The target was V-type ATP synthase subunit F from Thermoplasmata.

Target sequence: MKVGVIGDEDTIALLKLAGASKFASNIEKFDEMVRDEELAILVITDEFAEKLREKIVMHRLQKEFPFIVEIPGKKKVEKEDTIKKIIVRAVGVEVG

Starting nanobody, numbered sequentially along the chain: QVQLVESGGGLVQTGGSLRLSCAASGRISSNYMMGWFRQAPGKEREFVSSIGWSSGNTFYANSVKGRFTISRDNAKNTVYLQMNSLKAEDTAVYYCAAIDLYKVIIGGSTSDAYWGQGTQVTVSS

Predicted complex (target, then binder):
């Protein structure tokens, strides 16, 4: 069971430290990565996810694995808002 | 709200062709993908083909690539599925769907999608 990442180099470096095992910094690798039967999770940063929006939807509609998780990248996403959303999902209460 | 009405289903022999239409009432925003799913008796509903409403990008399940062609006419609010070289395995109820690209969650749930009533396609040998 492995974790893949498509994102900017800084996000890749962080997730590599957390144990991710496959990486790409370009959208052209998406098709290859979703076909890897050893991947359970594919993390995609939001900037890359917007370029891949239709492909992500297509994958979700046809396959169970890898689970595609979208996270904020380095640009134009407030990390506090993302953390608040994660907290709300975990506890079921808006944190403001 | 969006209502979807399919038409064009029917009985056809193996190797034959059918053209399905899906007319939408109401506005379809640029965030939507229009598409076709099918469900054969005793099986789960499966993806067939889709087209980005704004982008025009098309997608196909492997089982239909090269045989089916999806297209859209934005002015008529209509999506078409041209089905050629039909096989017995294509027998199913075909459903049109309007899927918000930002509401397809992990696991492929489309709880906020709009669905048509379905049209039967039967391919006899």
């Amino acid at each position: 069971m492995k974790v893949g990442v498509i994102g900017d180099e800084d996000t890749i470096a962080l997730l590599k430290l957390a144990g991710a095992s496959k990486f790409a910094s370009n959208i052209e690798k998406f098709d290859e990565m979703v076909r890897d039967e050893e991947l359970a999770i594919l993390v995609i940063t939001d900037e890359f996810a917007e370029k891949l929006r239709e492909k992500i939807v297509m994958h979700r509609l046809q396959k169970e694995f890898p689970f595609i998780v979208e996270i904020p990248g380095k640009k134009k996403v407030e990390k506090e808002d993302t953390i608040k959303k994660i907290i709300v999902r975990a506890v079921g209460v808006e944190v403001g | 709200q969006v209502q979807l009405v399919e038409s064009g289903g029917g009985l056809v022999q193996t190797g034959g062709s059918l053209r399905l239409s899906c007319a939408a009432s109401g506005r379809i925003s640029s965030n939507y993908m229009m598409g076709w799913f099918r469900q054969a008796p005793g099986k789960e509903r499966e993806f067939v083909s889709s087209i980005g409403w704004s982008s025009g990008n098309t997608f196909y399940a492997n089982s239909v690539k090269g045989r089916f062609t999806i297209s859209r006419d934005n002015a008529k609010n209509t999506v078409y599925l041209q089905m050629n070289s039909l096989k017995a395995e294509d027998t199913a109820v075909y459903y049109c769907a309007a899927i918000d690209l930002y509401k397809v969650i992990i696991g492929g749930s489309t709880s906020d999608a709009y669905w048509g009533q379905g049209t039967q396609v039967t391919v006899s040998s």

All structures here were computer models, and every binding outcome was a prediction drawn from them rather than a measurement.

## Step 1: Y102R

With Y102R in CDR3, the nanobody was predicted to bind more weakly than the starting design, which remained the template. Tyr102 had hydrogen-bonded to target Glu50 and rested against target Arg53. The variant could not be placed reliably, but arginine may have fared poorly because it lacked the ring and brought positive charge close to Arg53.

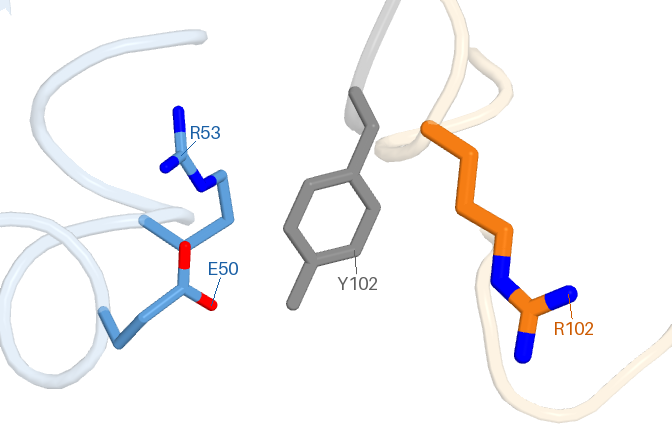
Y102R near Glu50 and Arg53, with the old side chain gray, the new one orange and target residues blue. Throughout, dashed lines are the polar contacts of just the one model drawn; the text follows the consensus of the predictions, so the two can differ.

## Step 2: M33I, Y102V, G108H

Combining M33I in CDR1 with Y102V and G108H in CDR3 was expected to reduce affinity sharply. Met33 had lain against target Met58, while Gly108 only grazed target Arg60 and Leu61. Valine could not supply Tyr102's hydrogen bond, but with no dependable model, the loss could not be assigned to any one substitution.

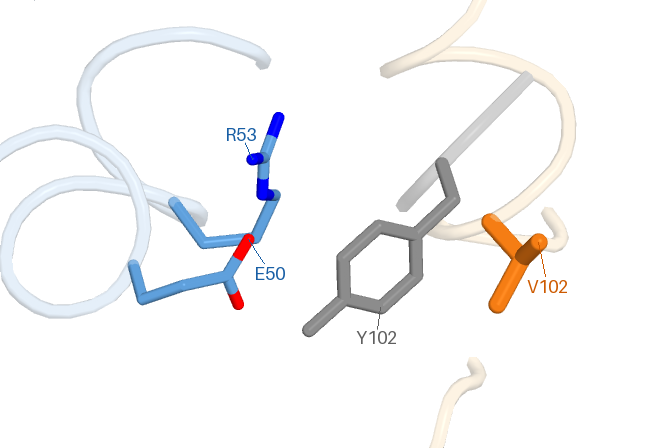
Y102V beside target Glu50 and Arg53, overlaid on the template's pose.

## Step 3: F59I, Y102I

The variant carrying F59I in CDR2 and Y102I was expected to be a much weaker binder. Phe59 had covered target Glu54, Lys55 and Met58, neighbors on a helix. Isoleucine kept both sites hydrophobic but replaced flat rings with branched chains, perhaps a poorer fit. The binding geometry was left uncertain.

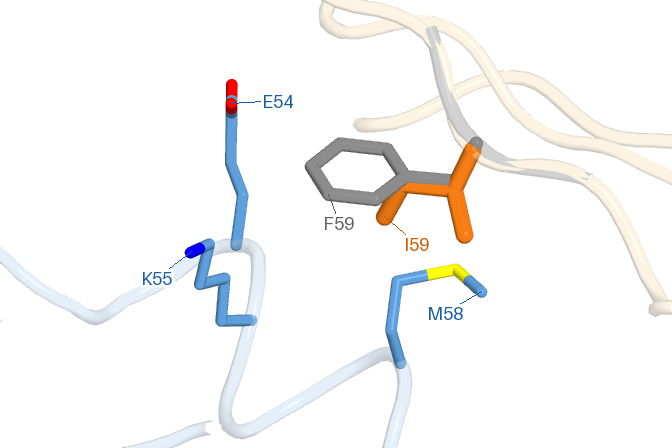
F59I with target Glu54, Lys55 and Met58, superimposed on the template's pose.

## Step 4: G52Y

Predicted binding became far weaker with G52Y in CDR2. Gly52 had only brushed target Glu54. No convincing complex emerged, but a likely explanation was that the glycine left room for the helix to approach, and a tyrosine ring got in the way.

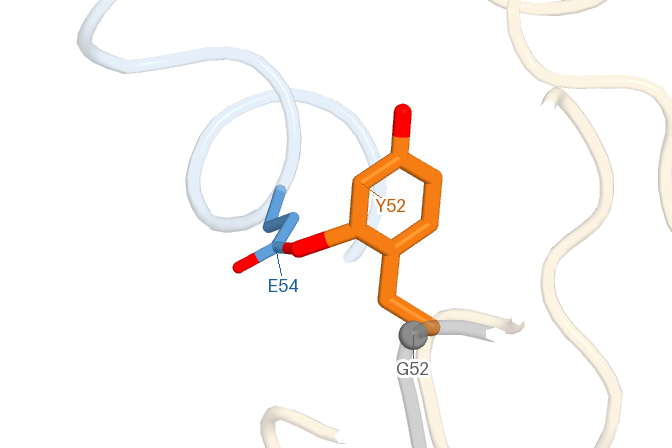
G52Y next to target Glu54.

## Step 5: N57V

N57V, also in CDR2, was expected to give a weaker binder. Asn57 had hydrogen-bonded to target Glu54, which a valine side chain cannot do. Although its placement was uncertain, valine was plausibly too short to offer much packing in exchange.

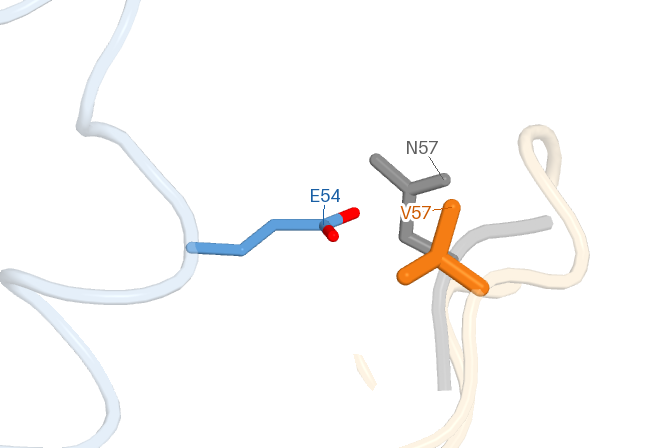
N57V facing target Glu54.

## Step 6: S55N, Y102Q

Together, S55N in CDR2 and Y102Q were predicted to weaken binding greatly. Ser55 had hydrogen-bonded to target Glu54, as Tyr102 had to target Glu50. Both new amides could donate hydrogen bonds, so polarity alone seemed insufficient. Reach may have mattered, though no trustworthy model was available to confirm it.

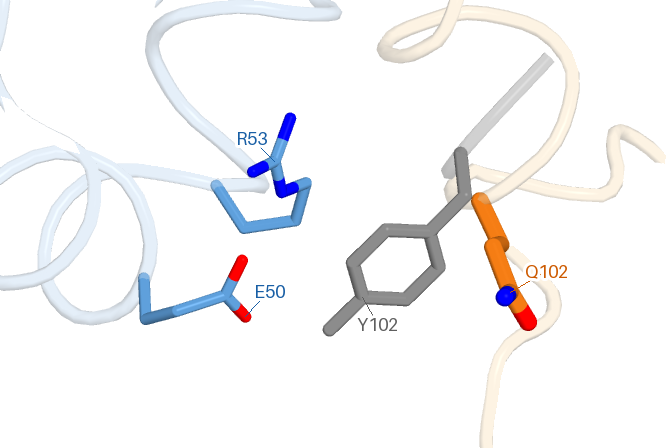
Y102Q near target Glu50 and Arg53, laid over the template's pose.

## Step 7: L101W

A large drop in predicted affinity followed L101W in CDR3. Leu101 had nestled among target Arg53, Glu54 and Val57. The variant found no clear binding position, and the rigid indole was probably too bulky for a space that suited leucine.

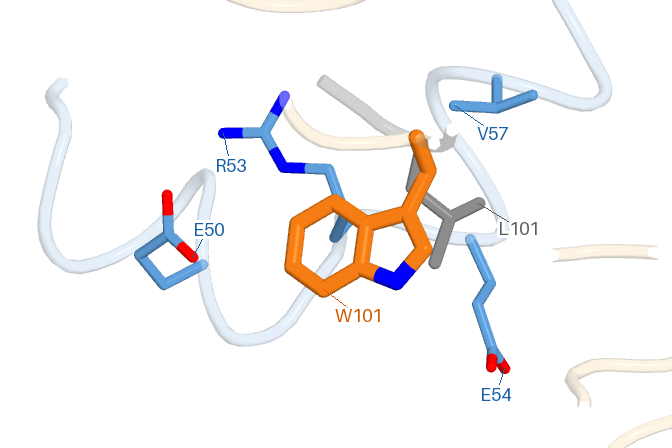
L101W among target Glu50, Arg53, Glu54 and Val57, overlaid on the template's pose.

## Step 8: L101W, Y102N

When L101W was paired with Y102N, the design was again predicted to bind much more weakly, and its pose stayed unresolved. Shrinking the neighboring side chain did not rescue the tryptophan, and it removed the ring that had met target Glu50 and Arg53.

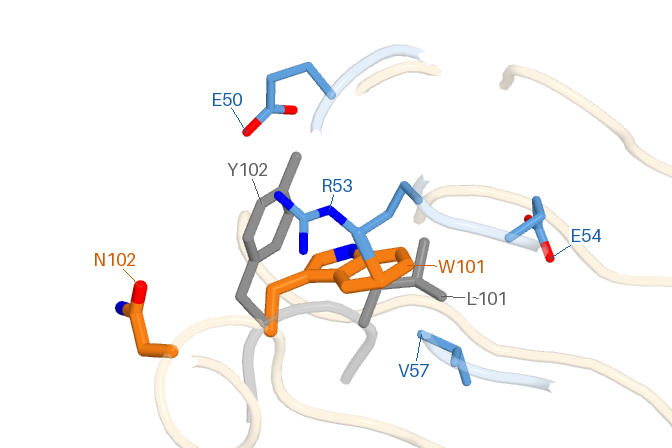
L101W and Y102N with target Glu50, Arg53, Glu54 and Val57.

## Step 9: S55I, Y102G, I106S

S55I, Y102G and the CDR3 substitution I106S were jointly expected to reduce affinity. They removed the groups that hydrogen-bonded to target Glu54 and Glu50, and put a small polar residue where Ile106 had touched target Phe67. Without a reliable complex, it was unclear why this cost less than some milder-looking changes.

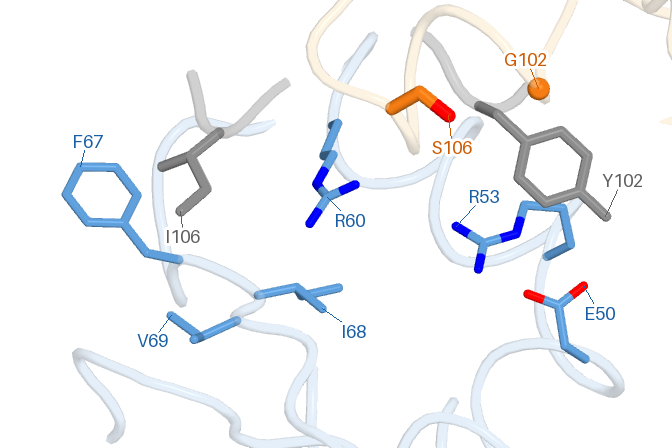
I106S and Y102G on the template's pose, with target Glu50, Arg53, Arg60 and Phe67.

## Step 10: G107N, T110A

The CDR3 pair G107N and T110A gave what was expected to be a far weaker binder, with no settled pose. Gly107 had merely skimmed target Arg60, and Thr110 target Leu61. Such faint contacts did not explain the loss, though the loop's shape may have changed. The starting design was still the template.

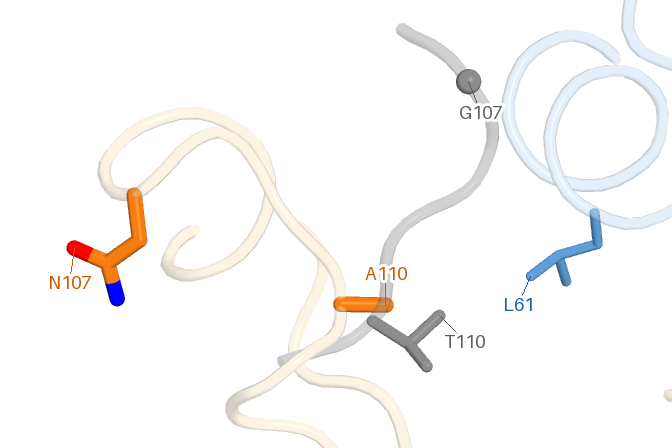
T110A and G107N, with target Leu61.

## Step 11: I106P

With I106P, the nanobody was predicted to bind more tightly, and it became the template. Ile106 had leaned on Phe67, in a target strand. Proline kept that contact and also met Arg60 on the target helix. Its compact nonpolar ring seemed to suit the junction, and its restricted backbone may have steadied CDR3.

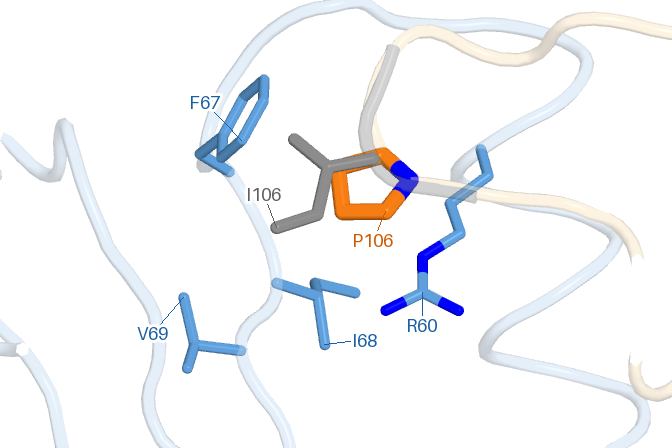
I106P near target Arg60, Phe67, Ile68 and Val69.

## Step 12: M33F, I105Q

Adding M33F and the CDR3 substitution I105Q was expected to enhance affinity, and both were carried forward. In the template, Met33 had touched target Glu54 and Met58. Phe33 instead spread across target Val57, Met58 and Leu61, a hydrophobic patch well suited to a ring, and the nanobody's framework Phe37 regained contact with Leu61. Residue 105 only grazed target Arg60 either way. The contacts pointed toward Phe33, but neither substitution was tried alone.

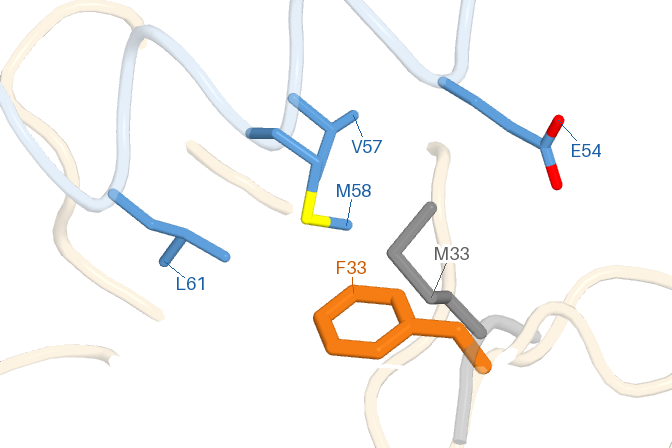
M33F against target Glu54, Val57, Met58 and Leu61.

## Step 13: F59L

F59L was predicted to make binding much weaker. Leucine replaced the ring lying over target Glu54, Lys55 and Met58, and the complex could no longer be modeled with confidence. Along with step 3, this suggested that the patch preferred a broad aromatic face to an aliphatic chain.

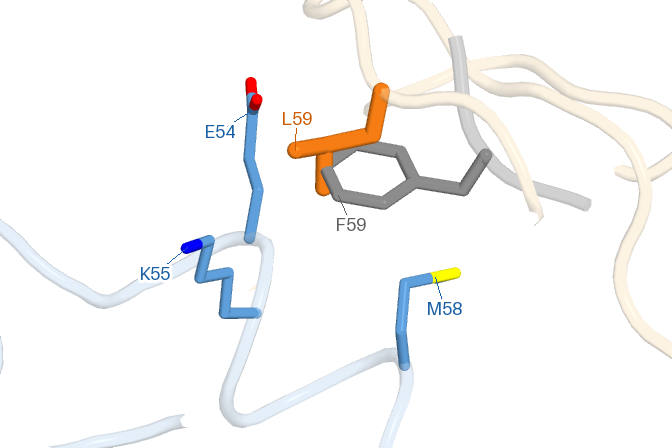
F59L beside target Glu54, Lys55 and Met58.

## Step 14: F33W, S50K, T110A

A much weaker binder was expected from F33W, S50K in CDR2 and T110A together. Phe33 and Ser50 had both touched target Met58, while Thr110 lay at the fringe of target Leu61. A larger ring and a long, charged lysine could each have crowded the hydrophobic patch, but the uncertain model left the cause open.

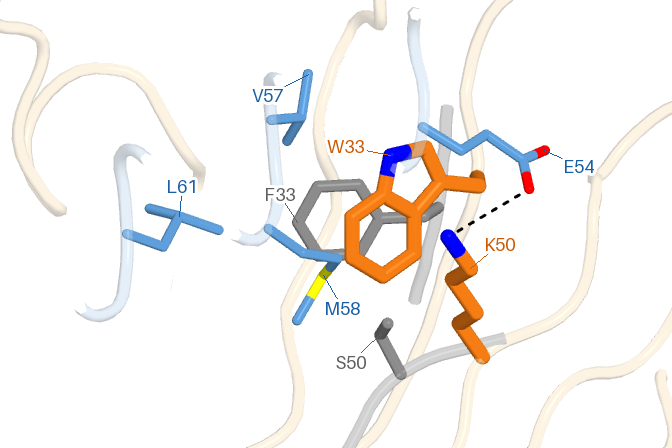
F33W and S50K with target Glu54, Val57, Met58 and Leu61.

## Step 15: S50A, N57F, F59G

The design with S50A, N57F and F59G was expected to be a stronger binder and became the template. Ala50 kept serine's contact with target Met58. Phe57 gave up asparagine's hydrogen bond but covered target Glu54, Lys55 and Met58, the patch Phe59 had occupied, while Gly59 only brushed Met58.

In effect the ring had moved, with glycine perhaps making room. That would explain why losing Phe59 or Asn57 had been costly earlier, when no ring replaced them, although these three substitutions were never separated.

Elsewhere, the nanobody's Phe33 gained contact with target Glu54, and its Ile99 with target Leu61. Its Phe37 left Leu61, Leu101 left Glu54, and Val104 lost a backbone hydrogen bond to target Arg60.

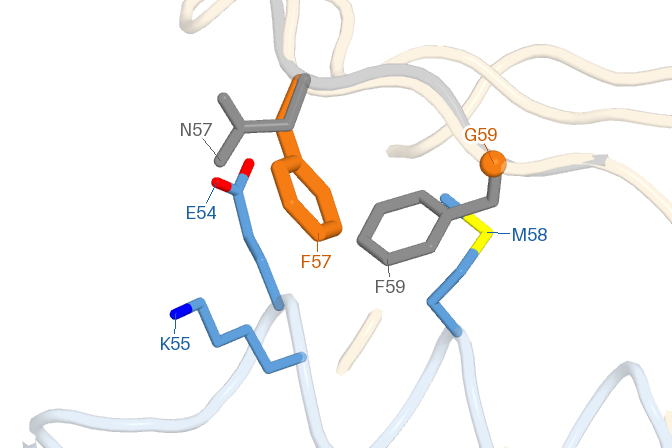
N57F and F59G at target Glu54, Lys55 and Met58, with the old binder laid onto the new pose.

## Step 16: T58Y

T58Y in CDR2 left predicted affinity about the same, so the template was kept. Like threonine, tyrosine made only glancing contact with target Met58, so its extra bulk apparently went unused. The nanobody's Ala50 also lost contact with Met58.

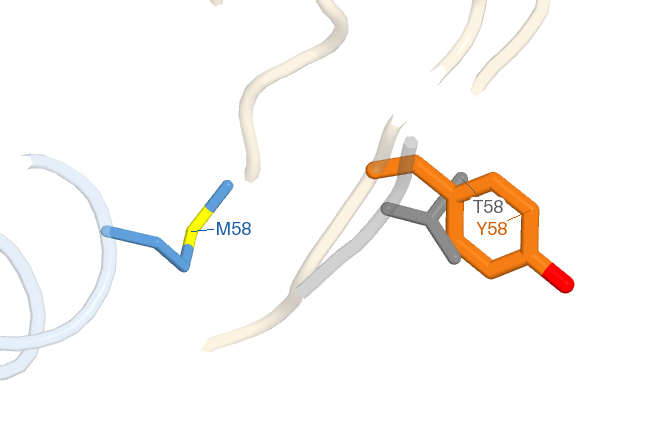
T58Y near target Met58.

## Step 17: T58Y, G107F

With T58Y and G107F together, binding was predicted to be essentially unchanged. Gly107 had skirted target Arg60, Lys63 and Phe67, whereas Phe107 settled against Phe67. Tyr58 stayed peripheral. The nanobody's Ala50 lost target Met58 and its Val104 lost target Leu61, which may have offset the new aromatic contact.

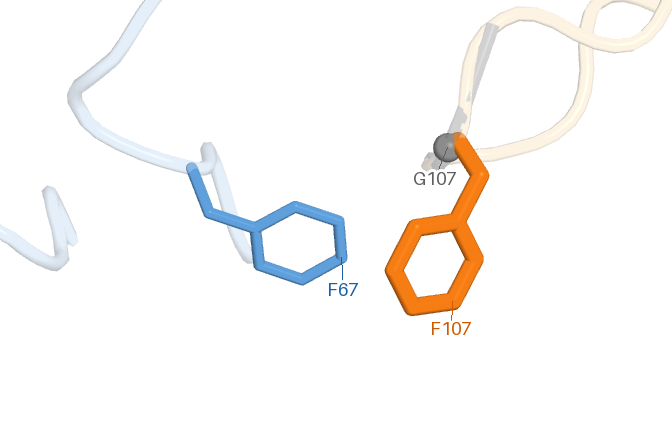
G107F beside target Phe67.

## Step 18: T58Y, G107F, D112S

The combination of T58Y, G107F and D112S was expected to bind about as tightly as the template. The gains and losses matched step 17. Neither aspartate nor serine at CDR3 position 112 held a lasting target contact, so removing the charge seemed to matter little.

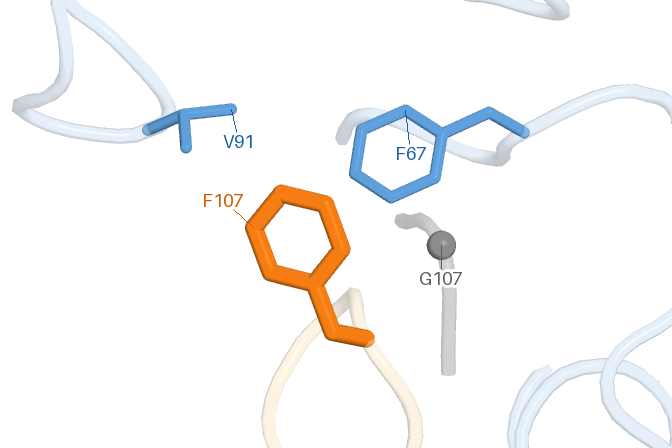
G107F with target Phe67 and Val91.

## Step 19: I99L

No appreciable change in affinity was predicted for I99L in CDR3, and it was not adopted. Both isomers rested against target Leu61, suggesting that either shape could serve there, although the nanobody's Ala50 again lost contact with target Met58.

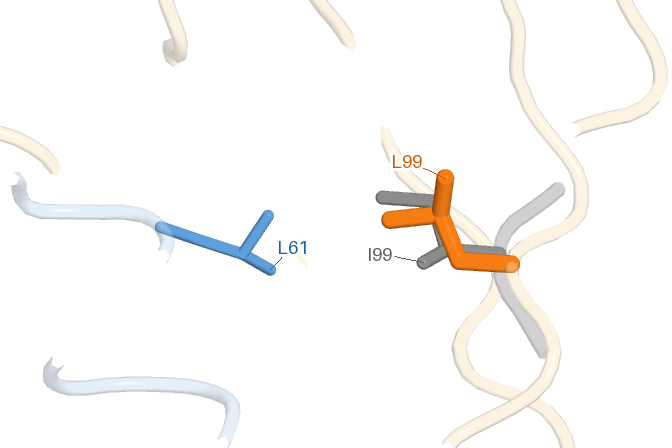
I99L against target Leu61.

## What the predictions favored

The best design came from step 15 and carried M33F, S50A, N57F, F59G, I105Q and I106P. It was predicted to bind far more tightly than the starting nanobody, with moderate confidence in the modeled interface.

Final sequence: QVQLVESGGGLVQTGGSLRLSCAASGRISSNYFMGWFRQAPGKEREFVSAIGWSSGFTGYANSVKGRFTISRDNAKNTVYLQMNSLKAEDTAVYYCAAIDLYKVQPGGSTSDAYWGQGTQVTVSS

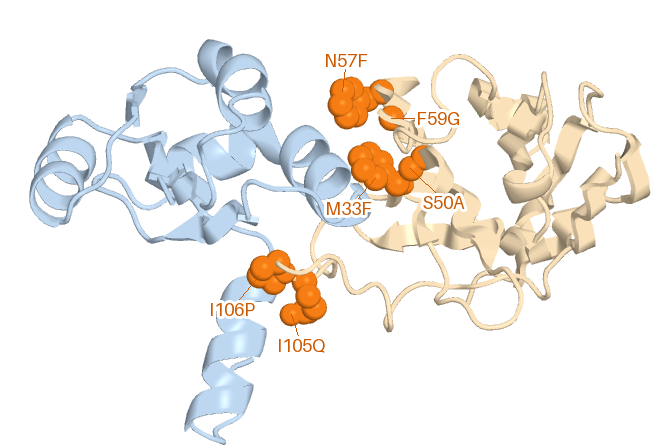
The final complex, with the target pale blue, the nanobody pale orange and side chains differing from the start as orange spheres.

The predictions favored hydrophobic cover for Val57, Met58 and Leu61 on the target helix. The nanobody supplied it with rings at Phe33 and framework Phe47, a small Ala50, and aliphatic side chains at 99, 101 and 104. The adjoining target patch of Glu54, Lys55 and Met58 favored an aromatic ring from CDR2, best supplied by Phe57 alongside Gly59. Pro106 bridged target Arg60 and Phe67.

Polar contacts bordered this core. The nanobody's Tyr102 hydrogen-bonded to target Glu50 while lying against Arg53, and every variant that replaced it was predicted to bind more weakly. Its Ser55 bonded to target Glu54, its Tyr60 backbone to target Gln62, and its Asn62 to target Glu64.

The models argued against bulky rings at nanobody positions 52 and 101, arginine at 102, and removing the CDR2 ring without a replacement. Tryptophan at 33 with lysine at 50 was also suspect, while extra rings at peripheral positions 58 and 107 brought no predicted gain.